# Mutations in a minibinder against the CH domain of DDB_G0272472

The target was the calponin-homology (CH) domain of *Dictyostelium discoideum* protein DDB_G0272472.

Target sequence: MKALDVLLQWLKDQTAGYEGVNIKDFTSSWYDGIAYLALVHRFKPSLIGDWKSFPKNDRVANYKLAFSLAEKHLGVTAFIDADDLAQLPSMERLSNITYLSEFFKVMK

Starting binder: MKKNITPEERIVVKAFVRLADKYRREHGLPPLKESWNKDINNRERSYEELLEVAREFFPGAKDPAELVDFFIDVYLN

Backbone model:
């Protein structure tokens, strides 16, 4: 299995059961920023609280919060500028794989 | 940084510089941009370092050297 296939499967496994999250790729599945919040919640639920009631309807706010919490609490450097993402119809693939690989390293 | 790159390219370049400078800070080195233009020996050492960063941190890059060449063109030159 290629390293990226392992990473993608791991991301699917970690986010399984999170309402609003269905990981299929490294781009469109990450557009609304909710999947990053799910990874943060998977690591330490108290950082987010009750998943169902947590407000998740502002994609840029989702990116900013998730990147901040991941940096502060998981040690994952916030490489991606959330404000640059606001201009895109989907997540940038290369940088996202890099970023998610850092989650994999610290959470596995 | 050159101004006429796509938003996607901008994200990649910003991520790359943050990773490279993080690596350099951890090894007591000045920011990459300060070192790049001082002499040819710094550029050769910096190029090998950038390849290492690309290989280690950008598993999605099919050609690390191409990524490094692109980064040098956009950010360092």
């Amino acid at each position: 299995m290629k390293a990226l296939d392992v990473l993608l499967q791991w991301l699917k496994d970690q986010t399984a059961g999170y309402e609003g999250v269905n990981i299929k790729d490294f781009t469109s599945s990450w557009y609304d920023g909710i999947a990053y919040l799910a990874l943060v919640h998977r690591f330490k639920p108290s950082l987010i609280g009750d998943w169902k009631s947590f407000p998740k309807n502002d994609r840029v706010a989702n990116y900013k919060l998730a990147f901040s919490l991941a940096e502060k609490h998981l040690g994952v450097t916030a490489f991606i500028d959330a404000d640059d993402l606001a201009q895109l119809p989907s997540m940038e693939r290369l940088s996202n794989i890099t970023y998610l690989s850092e989650f994999f390293k610290v959470m596995k | 940084m050159k101004k006429n790159i796509t938003p996607e390219e901008r994200i990649v370049v910003k991520a790359f510089v943050r990773l490279a400078d993080k690596y350099r800070r951890e090894h007591g080195l000045p920011p990459l941009k300060e070192s790049w233009n001082k002499d040819i020996n710094n550029r050769e050492r910096s190029y090998e370092e950038l390849l290492e960063v690309a290989r280690e941190f950008f598993p999605g890059a099919k050609d690390p050297a191409e990524l490094v060449d692109f980064f040098i063109d956009v950010y360092l030159n």

Every structure and binding outcome described here was computed, not measured.

## Step 1: E8N/F58S

As far as binding went, E8N/F58S was predicted to be detrimental. In binder helix 1, the shorter N8 kept target E92 but lost L88. In the binder loop after helix 3, S58 touched target L94 instead of T98. Both mutations reduced side-chain bulk, which may have loosened packing. The starting design remained the parent.

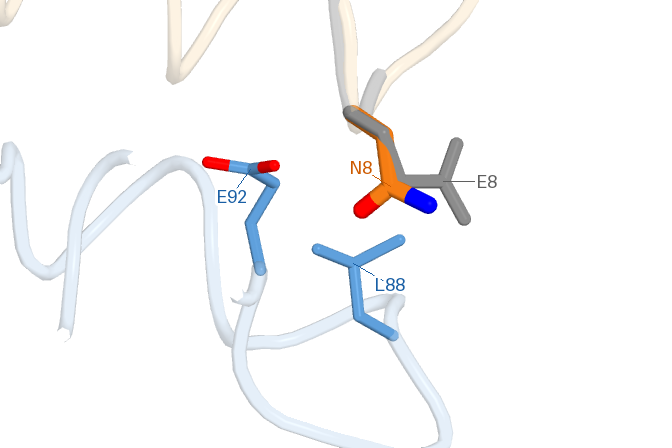
E8N beside target L88 and E92, with the old side chain gray, the new one orange and target residues blue. Here and below, any dashes link polar atoms that lie close in one sampled model; only those that persist from model to model count as bonds in the text.

## Step 2: R18K/P64K

The R18K/P64K variant was predicted to bind more tightly and became the parent. In helix 1, K18 still lay against target F79, but hydrogen-bonded to the backbone of A78, where R18 had used that of F79. Lysine's flexible chain and terminal amine may suit this target loop. Position 64, in helix 4, had no persistent contact either way, though its contribution could not be excluded.

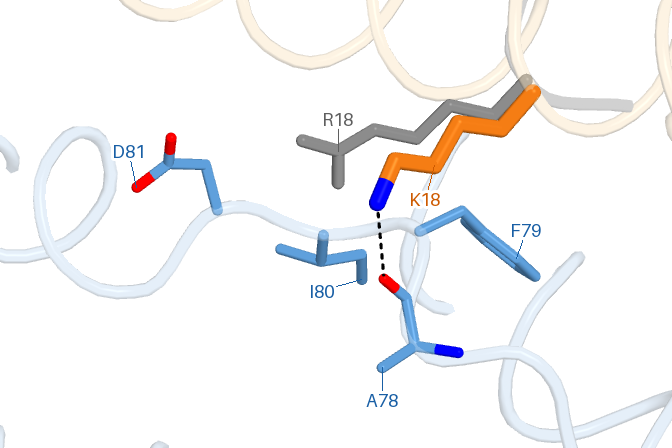
R18K with target A78, F79, I80 and D81.

## Step 3: E8L/A15G

E8L/A15G gave what was probably a much worse binder. L8 kept the glutamate's contacts with target L88 and E92, whereas G15 only grazed F79, on which alanine had rested. Binder V12 and L67 also lost target L94. Glycine removes a packing methyl group and tends to destabilize helices, making it the likelier cause.

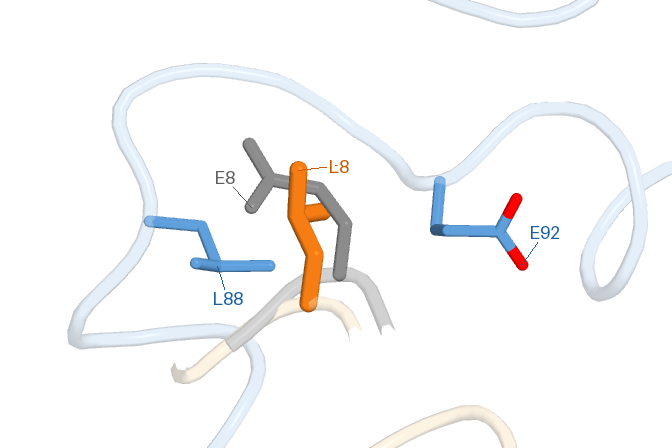
E8L with target L88 and E92.

## Step 4: P7I/I11F/F58L

With P7I/I11F/F58L, the binder was expected to engage the target far less readily. In the parent, P7 touched target L88, I11 sat among D84, L85, L88 and E92, and F58 covered L94 and T98. The variant could not be placed reliably. Phenylalanine may have been too bulky at position 11, but the mutations were not separated.

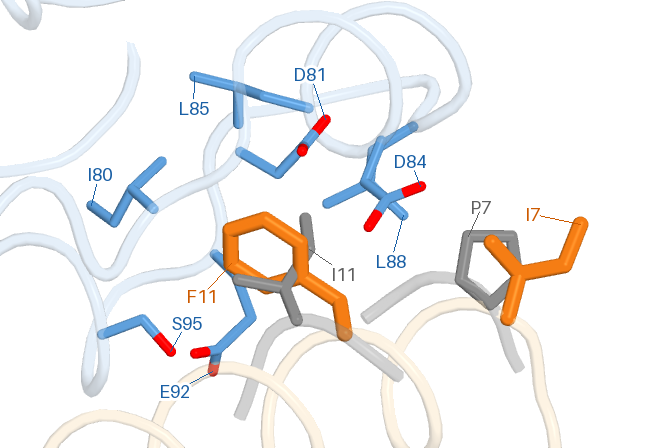
I11F and P7I near target D84, L85, L88 and E92.

## Step 5: V68I/I72N

For predicted binding, V68I/I72N was strongly detrimental. Neither helix 4 position contacted the target consistently, before or after, yet binder F57 lost its backbone hydrogen bond to target T98 and its contact with E102. The effect was presumably indirect, perhaps through a polar asparagine disturbing the binder's own packing.

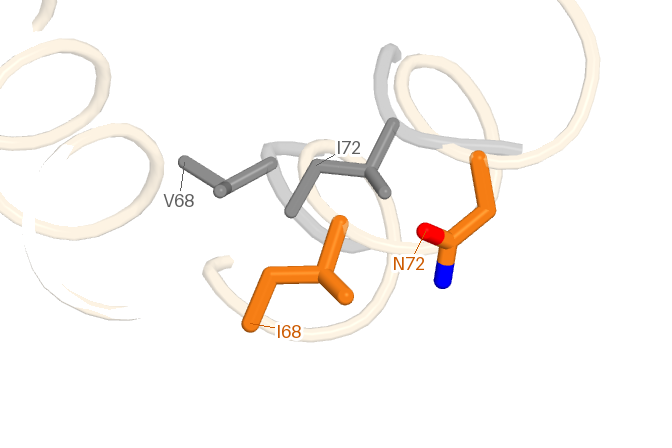
V68I and I72N, with the old binder laid onto the new pose and no target residue close enough to draw.

## Step 6: L19A/E26K/I72N

The L19A/E26K/I72N variant was predicted to bind far less tightly than the parent. In helix 1, A19 retained leucine's contact with target F79, and position 26 stayed off the interface. The binder moved, however, with N72 brushing target L4, I97 and S101, and binder I11 losing target L85. The recurrence of I72N made it a suspect.

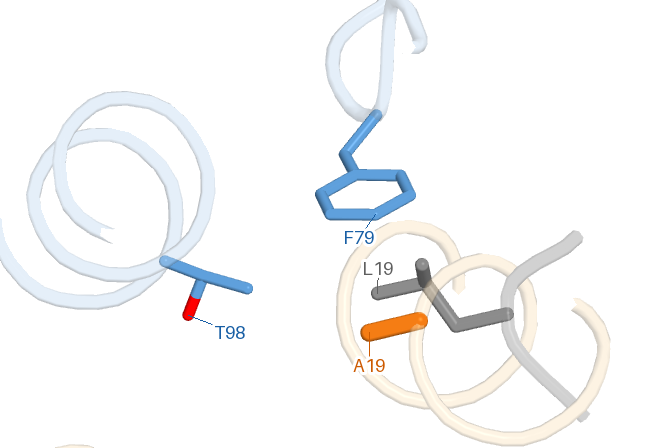
L19A with target F79 and T98.

## Step 7: A15L/F57V

A15L/F57V probably made a much poorer binder. L15 reached beyond target F79 to L94, S95 and T98, but binder V12 lost target E92 and L94, as though the larger side chain propped the helix away. At the end of helix 3, V57 merely skimmed target L94, without F57's hydrogen bond to T98 or contact with E102.

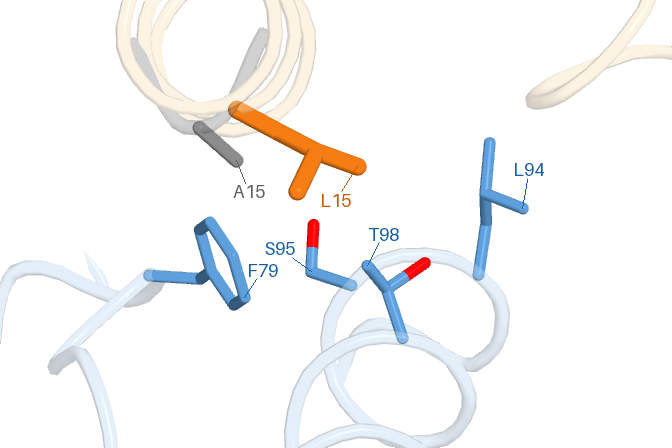
A15L with target F79, L94, S95 and T98.

## Step 8: P7E/I11A

Carrying P7E/I11A, the binder was expected to bind far less readily, and its placement was uncertain. Alanine probably could not fill the space I11 had occupied by target L85 and L88. Glutamate replaced the proline that touched target L88, adding negative charge near an already acidic surface.

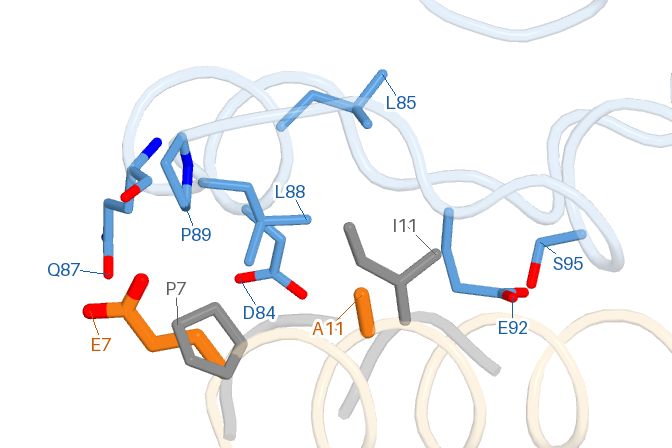
I11A and P7E near target D84, L85, L88 and E92.

## Step 9: I11L/I72N/N77G

In binding terms, I11L/I72N/N77G was predicted to be highly unfavorable. L11 exchanged target L88 for I80 while keeping D84, L85 and E92. Positions 72 and 77, the latter at the binder's C-terminus, made no lasting contact. The binder shifted and lost F57's hydrogen bond to target T98, again in the presence of I72N.

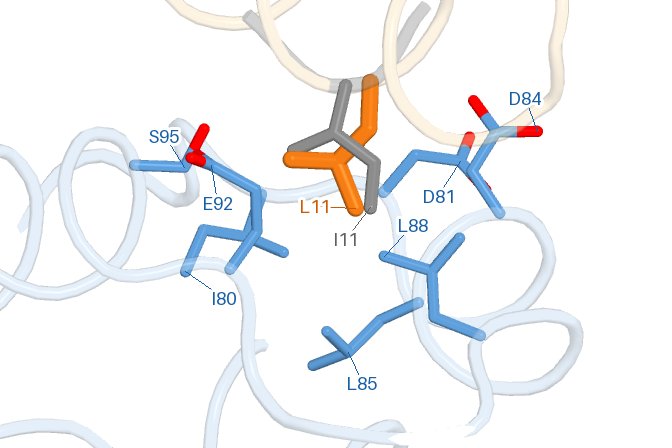
I11L with target I80, D84, L85, L88 and E92.

## Step 10: E56M/F57E/P59K

The E56M/F57E/P59K variant bound far less tightly than the parent in the prediction. Binder F57 had engaged target T98 and E102, while E56 had lightly touched K105 and P59 had skimmed I97, T98 and S101. None of the replacements held a contact, and the binder repositioned. Charged residues probably suited this patch poorly, particularly glutamate near target E102.

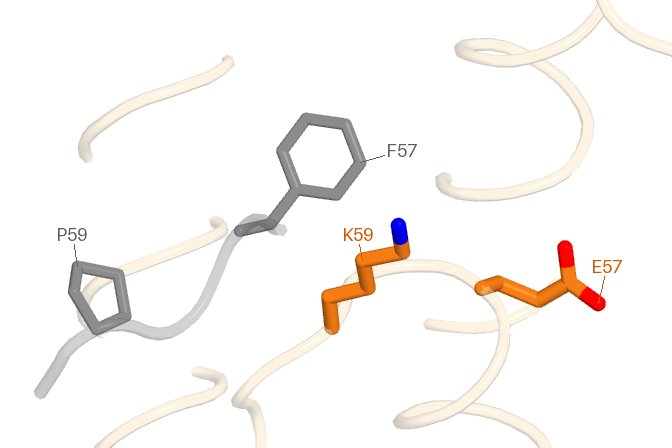
F57E and P59K, with the old binder laid onto the new pose and no target residue close enough to draw.

## Step 11: I11Q/L19E/F58W

I11Q/L19E/F58W was probably a far weaker binder, with no dependable model of the complex. Polar side chains replaced the hydrophobic ones facing target L85 and F79, and a larger ring replaced F58 at target L94 and T98. Any of these could have disrupted packing.

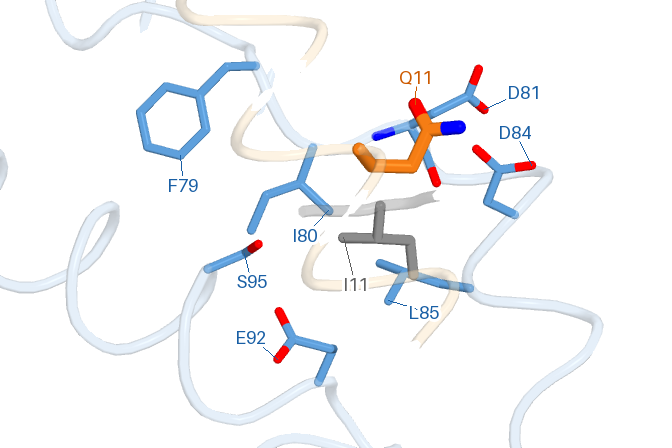
I11Q near target I80, D84, L85 and E92, with the variant laid onto the earlier design's pose.

## Step 12: V12D/F58W

With V12D/F58W, the binder was expected to associate much less readily, and again had no reliable position. V12 had lain against target E92 and L94, where aspartate would meet a like charge and a nonpolar side chain. Tryptophan may also have crowded the site F58 occupied by target T98.

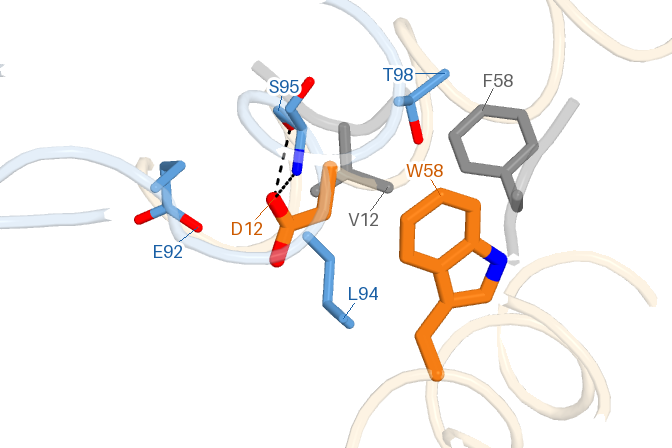
V12D and F58W with target E92, L94, S95 and T98.

## Step 13: I11L/L19A/F70L

As far as binding went, I11L/L19A/F70L was predicted to be beneficial, and it became the parent. L11 again traded target L88 for I80, A19 stayed on F79, and position 70 in helix 4 remained off the interface. Binder F57 moved from target E102 to F79, perhaps using room freed by L19A, and binder K22 formed a salt bridge with target E102. No single mutation could be credited, but I11L and L19A were evidently tolerable, strengthening the case against I72N in steps 6 and 9.

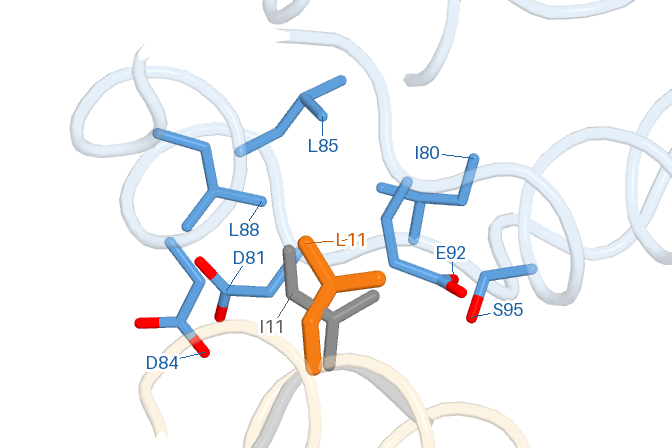
I11L with target I80, D84, L85, L88 and E92.

## Step 14: F16M/I72N/D73L

The F16M/I72N/D73L variant was predicted to bind far less tightly than the new parent. None of these positions touched the target consistently in either design. Nevertheless, the binder moved, and F57 lost target F79 and its hydrogen bond to T98, possibly because packing within the binder had changed.

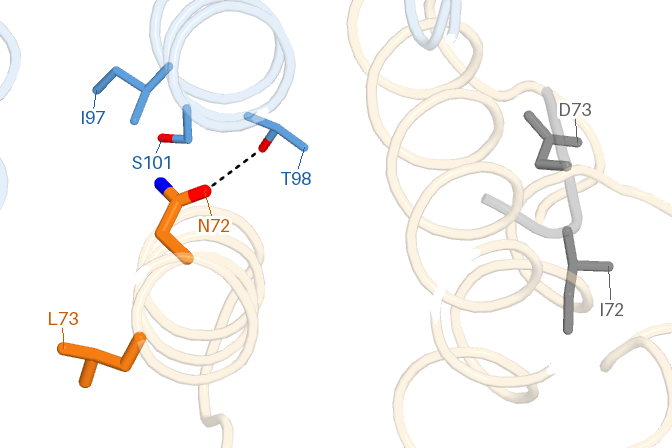
I72N and D73L with target I97, T98 and S101, the old binder laid onto the new pose.

## Step 15: L11E/A15S

L11E/A15S probably produced a much worse binder, and no trustworthy arrangement emerged. Glutamate would put a negative charge where leucine had met target I80 and L85, flanked by acidic D84 and E92. Serine would add a hydroxyl where alanine had met target F79.

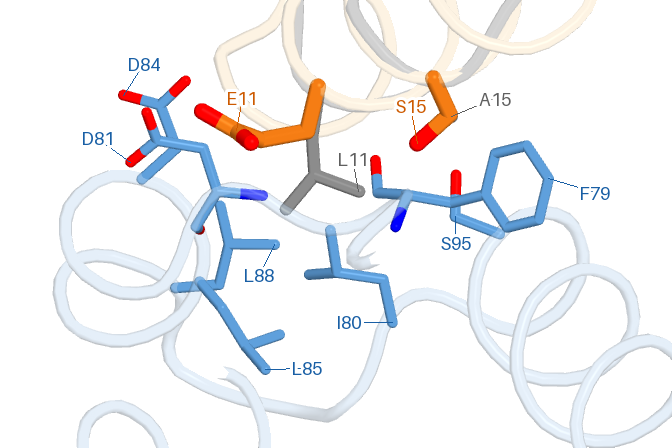
L11E and A15S near target F79, I80, D84 and L85, with the variant laid onto the earlier design's pose.

## Step 16: V68I/I72N/D73L

Bearing V68I/I72N/D73L, the binder was expected to bind far less readily. These helix 4 positions had been off the interface, and only L73 now brushed target L94. Binder F58, P59 and A61 lost target T98, L4 and L94, respectively, suggesting that helix 4 supported the preceding loop.

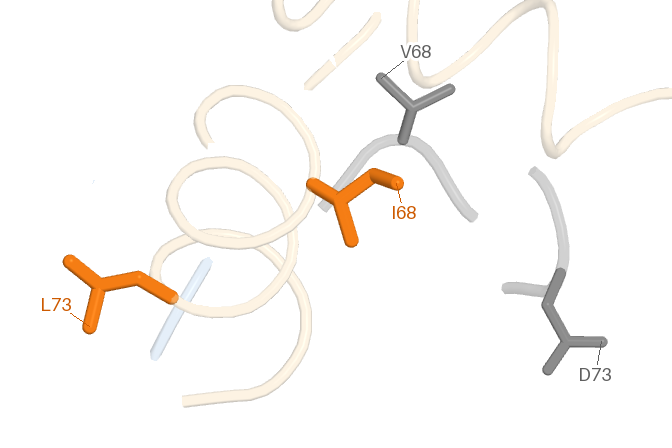
D73L and V68I, with the old binder laid onto the new pose and no target residue close enough to draw.

## Step 17: D69L/I72N

For predicted binding, D69L/I72N was markedly detrimental. Neither position held a target contact before or after, and binder P59 lost target I97. So small a change in contacts did not explain the outcome.

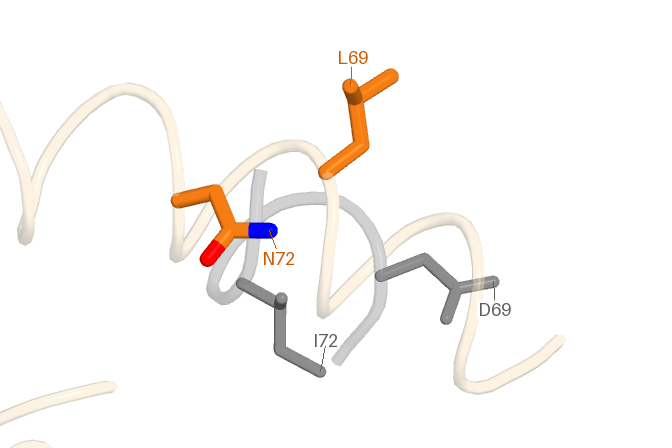
I72N and D69L, with no target residue close enough to draw.

## Step 18: V68I/D69L

The V68I/D69L variant was computed to bind far less tightly than the parent. I68 gained a contact with target L94, while position 69 still had none. The binder shifted, losing F57's hydrogen bond to target T98 and P59's contacts with target L4 and I97. Helix 4 thus appeared sensitive even with I72 intact.

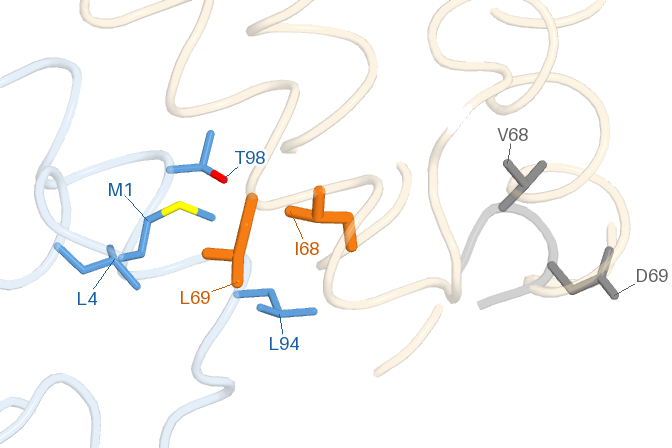
V68I and D69L with target M1, L4, L94 and T98, the old binder laid onto the new pose.

## Step 19: R43Q/D69L

R43Q/D69L was probably a far poorer binder. Neither position 43, in helix 3, nor position 69 engaged the target, yet binder F57 lost target F79 and T98, and binder E8 approached the like charge of target E92. Removing these charged residues may have altered the fold, but the contacts gave no direct explanation.

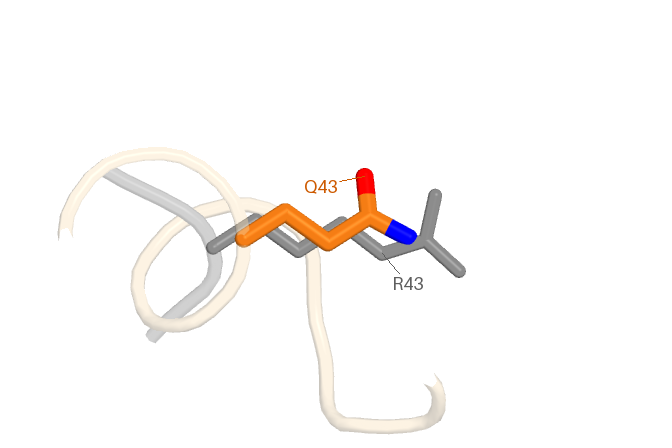
R43Q, with no target residue close enough to draw.

## Final design and interface requirements

The best design came from step 13 and carried I11L/R18K/L19A/P64K/F70L. It was predicted to bind far better than the starting design, with a confidently modelled interface.

Final binder: MKKNITPEERLVVKAFVKAADKYRREHGLPPLKESWNKDINNRERSYEELLEVAREFFPGAKDKAELVDLFIDVYLN

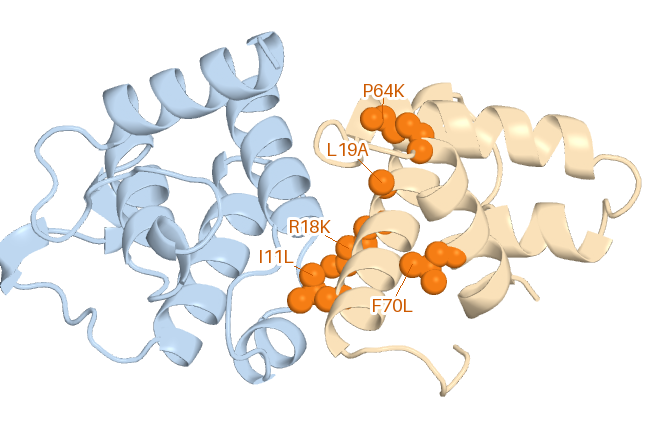
The final complex, with the target pale blue, the binder pale orange and side chains that differ from the start shown as orange spheres.

The predictions favored a helix 1 with closely fitted nonpolar side chains: leucine or isoleucine at position 11 against target L85, valine at 12 against L94, and alanines at 15 and 19 against F79. Long, charged residues lined this patch. Binder E8 lay along target L88 and E92, K14 paired with target D81 and D84, K18 bonded to the target A78 backbone, and K22 paired with target E102.

A second patch favored phenylalanines at binder positions 57 and 58, covering target F79 and T98, with the F57 backbone hydrogen-bonded to T98. Binder P59 met target L4 and I97, and binder A61 met target L94.

Although the mutations were never tested singly, the predictions argued against polar residues at positions 11 and 12, alanine or phenylalanine at 11, and replacing A15, F57 or F58. They also favored preserving V68, D69 and I72: every variant that changed one was predicted to bind far worse, despite these residues' lack of persistent target contacts.